Mutating a minibinder against a Streptomyces histidine kinase

The surface this minibinder covers on a Streptomyces histidine kinase centres on an exposed helix, where leucine, isoleucine and alanine side chains lie among arginines. All structures and binding outcomes described here come from computational prediction, and none has been measured.

Target sequence, possibly a single domain of the kinase: MLTVLVLASIARAPRLIAQAESVSEVHVLSHTHDSTLALARARILLPDVFVIDLSAVFAPDSATVVHQARQVRPPCTVVVHADDHVIGVIAPDAAVAPASTDVQGGLDDTLRRLNGARS

Starting binder sequence: SEEELKKELRKAVKKIEKTLKELPEDASEEEVRKAAEELLEELPKVYRALIELRRRRIISRREYEKKFAAADKFLEALVKRAPEIFFEDN

Predicted starting complex, target first:
Amino acid sequence: MLTVLVLASIARAPRLIAQAESVSEVHVLSHTHDSTLALARARILLPDVFVIDLSAVFAPDSATVVHQARQVRPPCTVVVHADDHVIGVIAPDAAVAPASTDVQGGLDDTLRRLNGARS
Amino acid sequence: SEEELKKELRKAVKKIEKTLKELPEDASEEEVRKAAEELLEELPKVYRALIELRRRRIISRREYEKKFAAADKFLEALVKRAPEIFFEDN
Repeated sequence: MLTVLVLASIARAPRLIAQAESVSEVHVLSHTHDSTLALARARILLPDVFVIDLSAVFAPDSATVVHQARQVRPPCTVVVHADDHVIGVIAPDAAVAPASTDVQGGLDDTLRRLNGARS
Repeated sequence: SEEELKKELRKAVKKIEKTLKELPEDASEEEVRKAAEELLEELPKVYRALIELRRRRIISRREYEKKFAAADKFLEALVKRAPEIFFEDN
């Protein structure tokens, strides 16, 4: 079971959740539009994947929130999503660059690959 | 067992409720930090128990969503009272 947290605007979250949960063995634990609350939830829930959609409200900005998400321990995979596609996947052991650069496609395809890599 | 999951859930919720109720609005930073540490220990137990109870279909989806949202309110209260413990720098 791959567990997922979603940070996205209220308007976009339902579609992202539906896409994520369409994937076998994927469960969305919770979602919010507030980056501060999302980071707190990540520290408590310790998800496998933290989806950061750029529609969310960031404090102070998305780059800082992505960096802070990578500081959660044990580290999760950070998936950066915009509009209808994934624009970045940052593996938990990545030091500088994402393990799968230029990941393109929908959230469901990305989660399918991540879940398959774990089996 | 099913009864052990429910017992642990109730125990963790009671501890969280007591900790929040006993934390005065004018509490010192040390008192807030201690309360936050206890919540950080107990909240994962609540979420994990709810996830397992739902996975086993012991609770309905409606009850799962309701109780999960209630647990989120505990987390929101903690973030409001002690944001620096979660986000000490920028």

Below, target residues are always called so, and all others belong to the binder. At the start, L40, P44 and Y47 of the binder's second helix gather around target I44. From the third helix, L75 rests on the same target helix and D72 forms a salt bridge with target R41. F86 and F87 make further contacts from the tail, a C-terminal loop. Each step mutates the current lead, initially this design, and is compared with it.

Step 1. Once L75Y and I85T are introduced, the predicted interaction weakens. In the lead, L75 sits among target L37, A40, R41 and I44, while I85 in the tail only grazes target R43. The variant cannot be placed reliably on the target. Tyrosine may be too bulky at position 75, but its effect cannot be separated from that of I85T. Both are dropped.

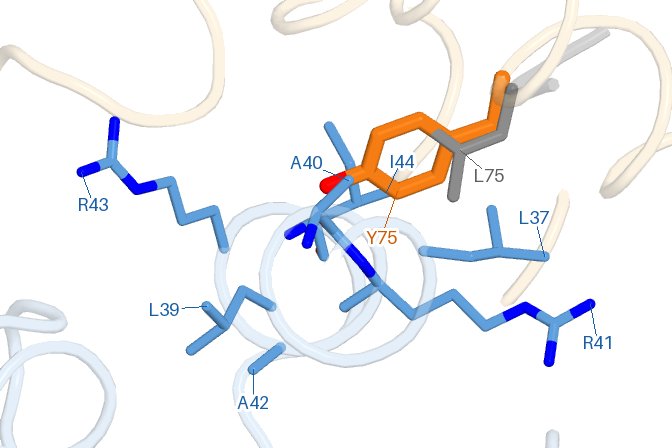
L75Y overlaid on the earlier pose near target L37, A40, R41 and I44, with the old side chain gray, the new one orange and target residues blue. Dashes in these pictures mark polar contacts in a single prediction; the text goes by what most predictions agree on, which may be fewer bonds.

Step 2. Looking at V46A, A70K and E76L, the computed verdict is favorable, and this becomes the current lead. Positions 46 and 70 have no lasting contact with the target before or after. Position 76, in the third helix, stays against target L37, for which leucine is plausibly a better partner than charged glutamate. D72 also gains contact with target L37, L40 eases off target I44, and Y64 moves its hydrogen bond from target H27 to the backbone of target L29. No single mutation can take the credit.

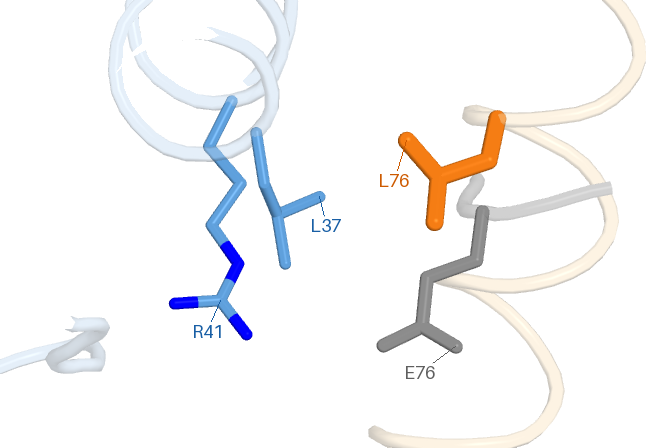
E76L beside target L37 and R41.

Step 3. The F87V variant probably binds worse, according to the prediction, and is set aside. F87 lies against target L39, whereas valine finds no stable partner, presumably because it is too short. A contact gained between F68 and target L29 does not compensate.

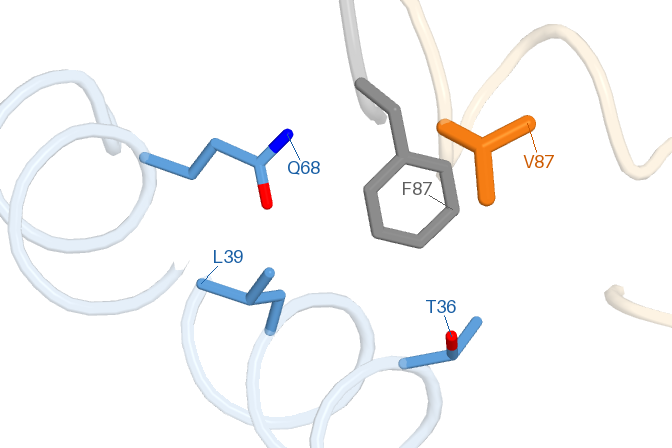
F87V with target T36, L39 and Q68.

Step 4. The likely effect of R48L, I51T and F68H is weaker modelled binding, so the lead stands. R48 only brushes target L45, but I51 of the second helix leans on target L29, and F68 of the third on target S30. Making those two more polar may loosen this end of the interface, though the variant gives no dependable pose in which to check.

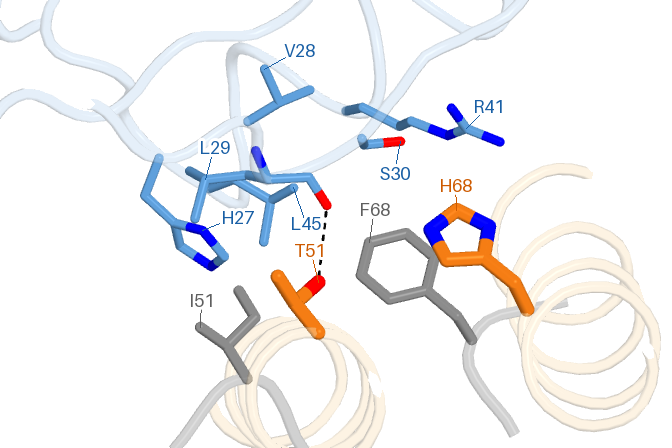
F68H and I51T near target L29, S30, R41 and L45.

Step 5. Predicted affinity for P44G, L75I and L76N is compromised, and none is kept. All three original residues touch the central target helix: P44 at target I44, L75 at target A40, R41 and I44, and L76 at target L37. Glycine removes nonpolar surface, isoleucine reshapes it and asparagine makes it polar. With the variant's placement uncertain, any of these could be responsible.

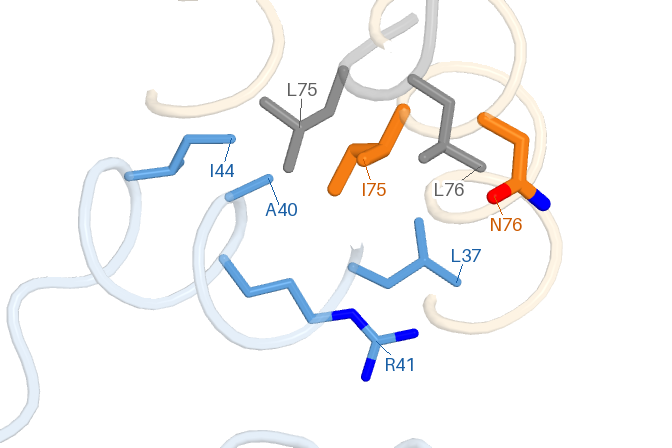
L75I and L76N facing target L37, A40, R41 and I44.

Step 6. Once R48Y is introduced, the predicted interaction strengthens greatly, giving a new lead. Arginine at this second-helix position hardly reaches target L45. Tyrosine lies against both target L29 and L45 and hydrogen-bonds to the backbone of the latter. A ring with a polar tip seems well suited to two leucines beside an accessible backbone group, and the gain comes even though Y64 loses its hydrogen bond to target L29.

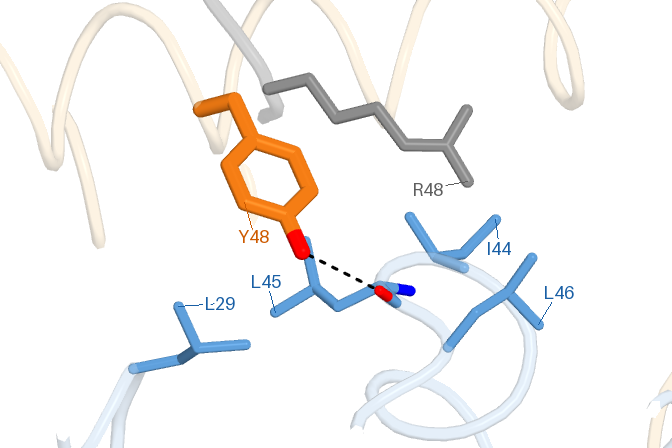
R48Y among target L29, I44, L45 and L46.

Step 7. For L40V, Y48F and E88F, the computed verdict is strongly unfavorable, and the lead is unchanged. Lacking the hydroxyl, F48 still touches target L45 but loses the hydrogen bond and the contact with target L29. V40 meets target I44 as L43 leaves it, and F88 in the tail picks up target R43, Q68 and Q71. The loss at position 48 is a reasonable suspect given step 6, though it is not isolated here.

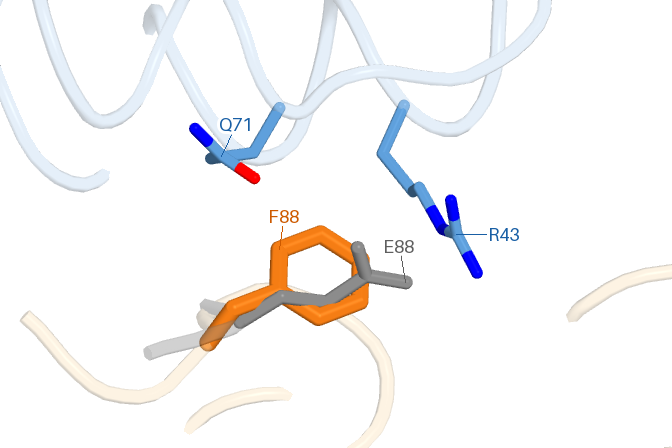
E88F with target R43 and Q71.

Step 8. The variant with Y47F and R55K, both in the second helix, is expected to bind much worse and is discarded. F47 covers target I44 and L45 as tyrosine does, and position 55 remains at the fringe near target M1. Y48 does slip off target L29, but the contacts do not readily explain so large a drop.

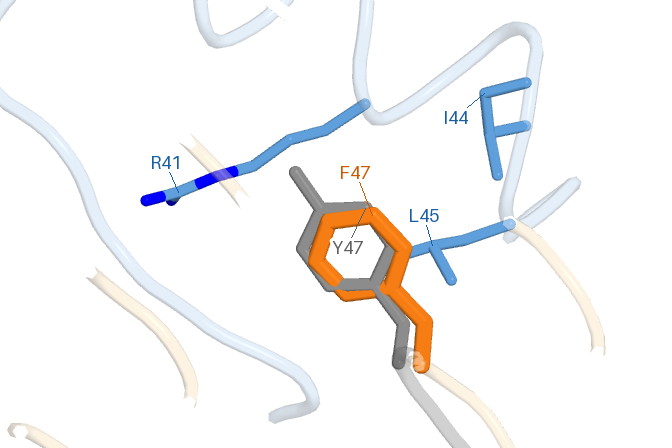
Y47F beside target R41, I44 and L45.

Step 9. The likely effect of F87L is much weaker computed binding, so the lead keeps phenylalanine. Its ring spans target T36 and L39, while leucine settles against nothing on the target. In this setting, being hydrophobic is apparently not enough.

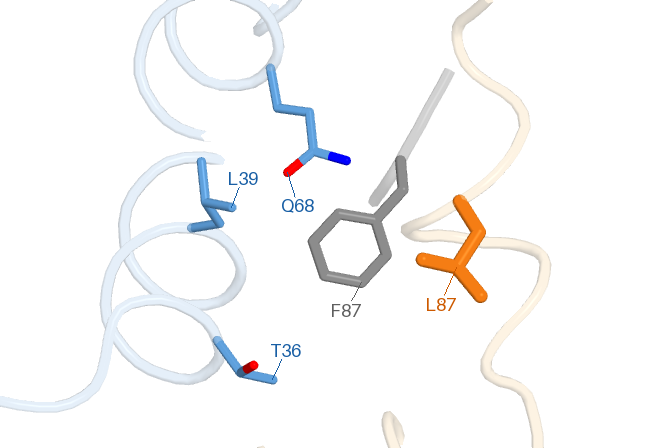
F87L near target T36, L39 and Q68.

Step 10. Predicted affinity for Y47R, L75K and E88L is severely compromised, and the set is rejected. Y47 and L75 both bear on target I44, while E88 only skims target Q71. No trustworthy complex emerges for the variant. Positive charges over a nonpolar patch bordered by target R41 and R43 are a plausible cause.

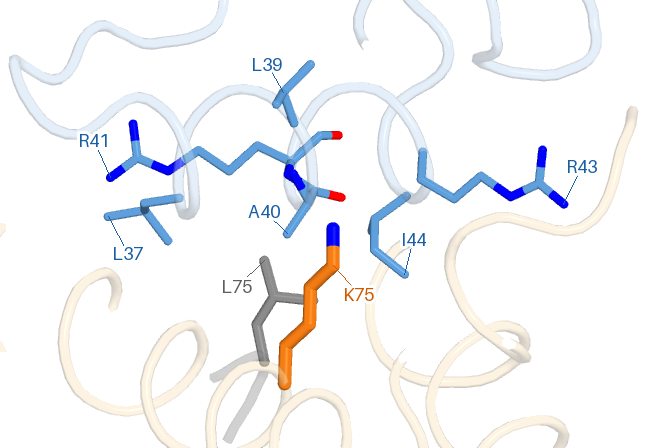
L75K overlaid on the earlier pose, with target A40, R41, R43 and I44.

Step 11. Once E2P and V79Y are introduced, the modelled interaction strengthens, and both enter the current lead. Position 2, in the first helix, has no lasting target contact either way. V79 in the third helix scarcely reaches target T36 and A40, whereas the longer tyrosine rests on target T36. F87 shifts from target T36 to target Q71, F86 gains a main-chain hydrogen bond with target R73, and L40 meets target R43. Y79 may be redirecting the tail, although it is not tested without E2P.

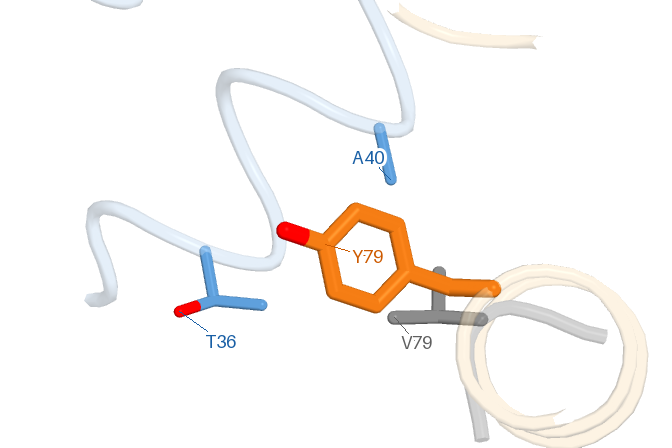
V79Y beside target T36 and A40.

Step 12. Looking at Y64D, L75F and F87Q, the predicted verdict is very unfavorable, and the lead holds. Y64 is by now marginal at target L29, but L75 is central and F87 lies against target Q68, Q71 and V72. The variant has no well-defined binding position. Crowding at 75 and loss of the ring at 87 are both possible reasons.

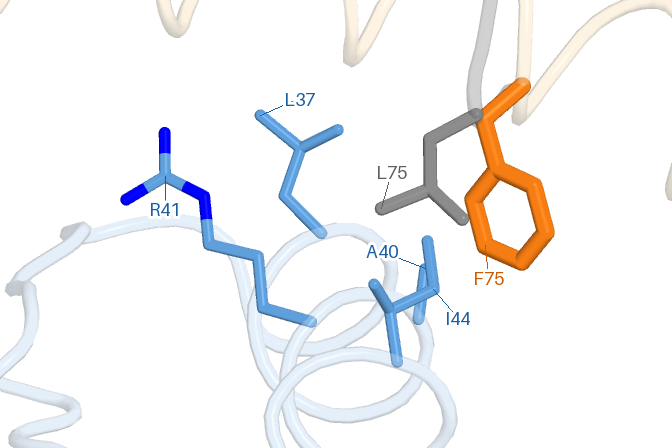
L75F among target L37, A40, R41 and I44.

Step 13. The variant with L43M and L76S is predicted to bind worse and is not carried forward. Methionine preserves the second helix's contact with target I44, but the small, polar serine nearly lets go of target L37. In the tail, F87 loses target Q68 and E88 loses its hold on target Q71, while D89 gains target R73. The cost could lie in either region.

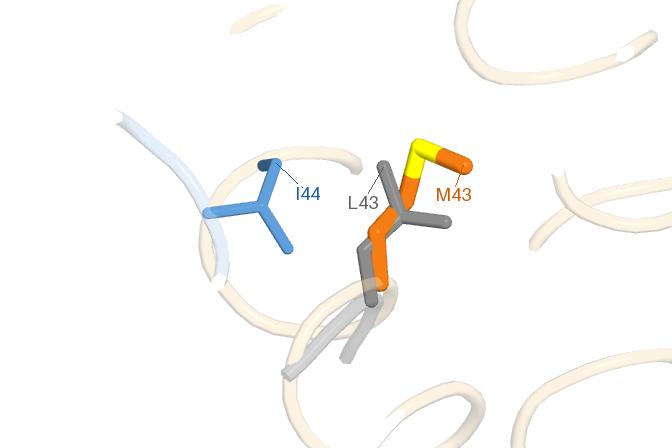
L43M next to target I44.

Step 14. The expected effect of I51N, D72N and F86A is far weaker binding, so all three are dropped. They remove a nonpolar partner for target L29, the charge that pairs with target R41, and the ring lying on target A40 and R43. Each loss could matter, but the variant's pose is too uncertain to interpret.

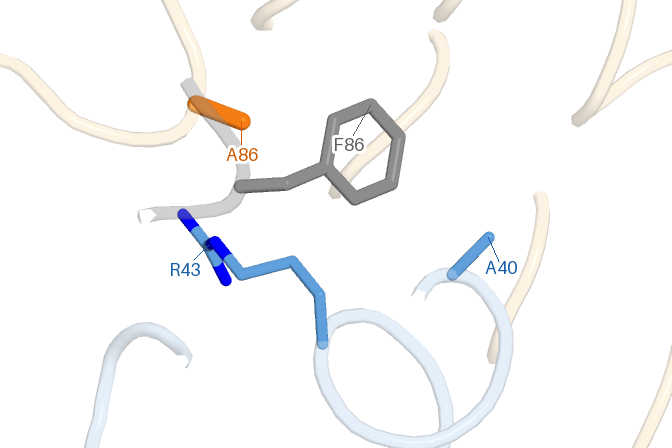
F86A overlaid on the earlier pose beside target A40 and R43.

Step 15. Computed affinity for L43W and F87S is heavily compromised, leaving the lead as it is. Tryptophan may be too large for the place L43 fills against target I44, and serine offers little to replace a ring against target Q68, Q71 and V72. Neither idea can be confirmed, as no reliable bound arrangement is found.

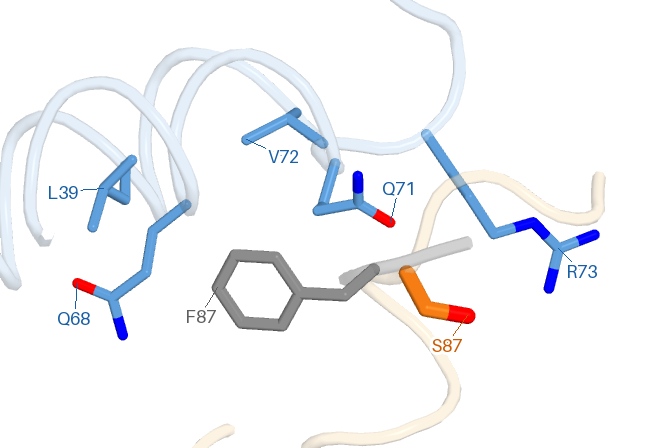
F87S overlaid on the earlier pose near target Q68, Q71, V72 and R73.

Step 16. Once L43A, P44M and E88V are introduced, the predicted interaction weakens, and the lead is retained. A43 almost loses target I44. M44 keeps that residue and adds target L46, while V88 keeps the main-chain bond to target Q71 and adds target R73. L40 also reaches target I44, and Y79 target A40, so new contacts do not guarantee a better prediction.

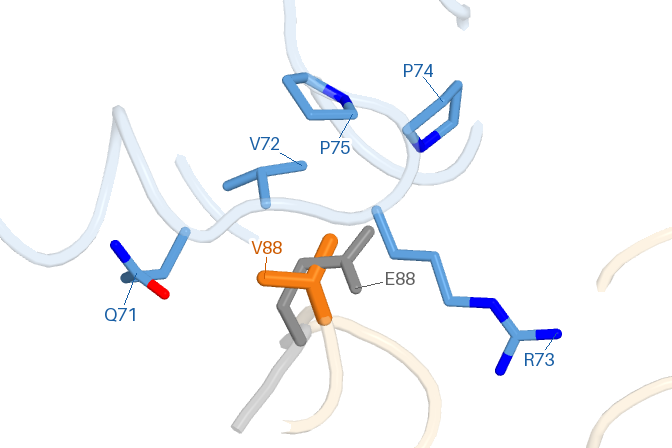
E88V alongside target Q71, V72 and R73.

Step 17. The variant with L43A alone is modelled as binding much worse and is rejected. Alanine still touches target I44 and Y79 gains target A40, but the tail loses backbone hydrogen bonds from I85 to target R43, F86 to target R73 and E88 to target Q71. Leucine's bulk may support a pose in which the tail can engage. The milder drop in step 16 suggests that the other mutations there partly compensate.

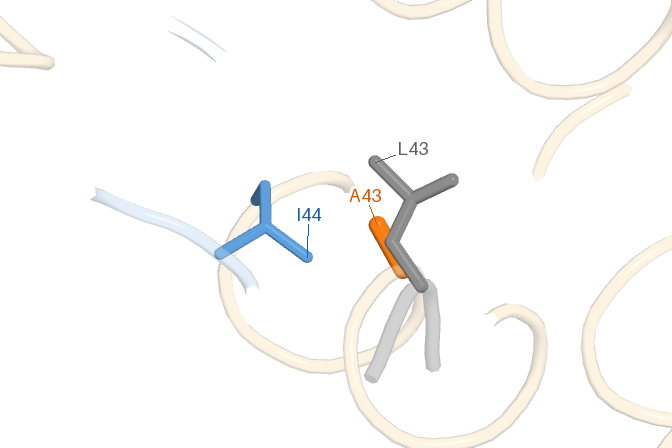
L43A next to target I44.

Step 18. Looking at L75N, F87L and E88R, the computed verdict is favorable, and the variant becomes the current lead. N75 gives up leucine's contacts with target R41 and I44 but stays on target A40 and hydrogen-bonds to its backbone. L87 keeps target Q71 and V72, and the backbones of L87 and E84 bond to target R73. R88 retains target Q71, lies along target R73 and bonds to the backbone of target R70.

The added hydrogen bonds may outweigh the lost packing, though the mutations cannot be credited separately. F87L alone is costly in step 9, where position 87 faces target T36 and L39, so its effect may depend on the tail's placement or be offset by its companions.

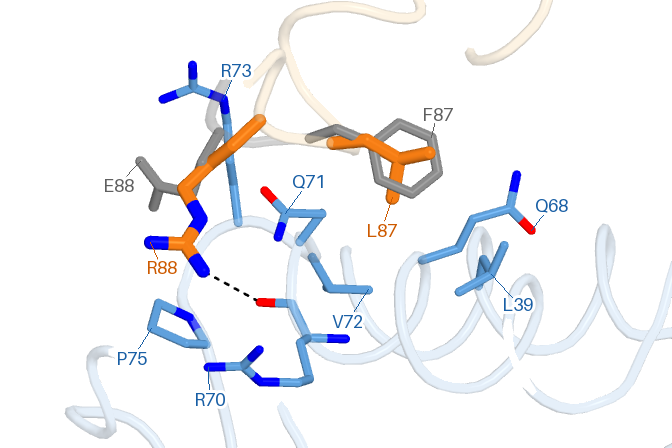
F87L and E88R with target R70, Q71, V72 and R73.

Step 19. The likely effect of F86I, L87I and R88E is weaker predicted binding, and they are not adopted. I86 keeps only target R43, I87 makes just glancing contacts, and E88 disengages. E84 also loses its bond to target R73, although Y79 gains target A40. Since glutamate at 88 does engage in the previous lead, the adjacent beta-branched isoleucines may be distorting the tail.

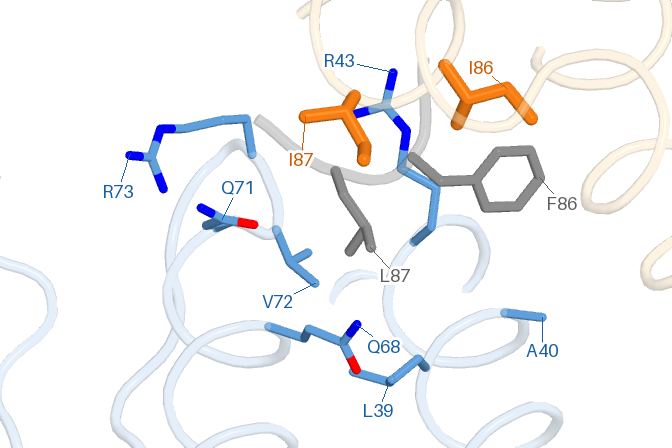
F86I and L87I near target A40, R43, Q71, V72 and R73.

The best design overall is the lead from step 18, predicted to bind far better than the start. It carries E2P, V46A, R48Y, A70K, L75N, E76L, V79Y, F87L and E88R.

Final binder sequence: SPEELKKELRKAVKKIEKTLKELPEDASEEEVRKAAEELLEELPKAYYALIELRRRRIISRREYEKKFAKADKFNLALYKRAPEIFLRDN

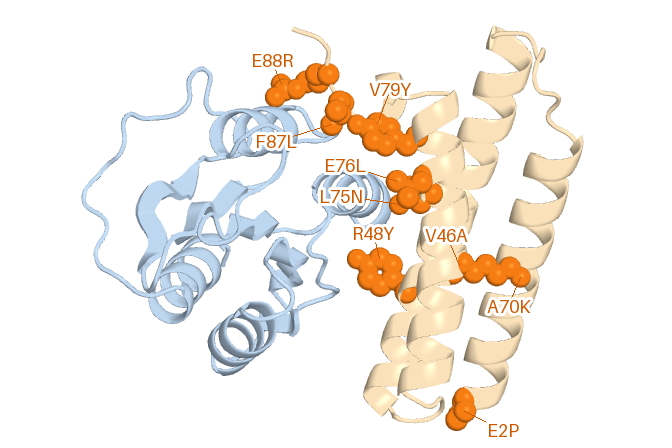
The final complex, with the target pale blue, the binder pale orange and side chains that differ from the start as orange spheres.

The predictions favor a nonpolar cover over target L29, I44 and L45, supplied by L43, P44, Y47, Y48 and I51. Single mutations give the clearest support to leucine over alanine at 43 and to tyrosine at 48, which combines packing with a hydrogen bond to the target backbone. On evidence from combined mutations, the third helix does best with an acid at 72 for target R41, leucine at 76 for target L37 and tyrosine at 79 for target T36. Position 75 accommodates leucine or, in the final setting, a hydrogen-bonding asparagine. The favored tail places F86 on target A40 and R43, then runs L87 and R88 along target R70 to R73, held by backbone hydrogen bonds.

The predictions disfavor variants with an aromatic residue or lysine at 75, phenylalanine in place of Y47 or Y48, a polar residue at 51, or a small, polar or beta-branched residue at 87. Most of these appear only alongside other mutations, so they are cautions rather than firm rules.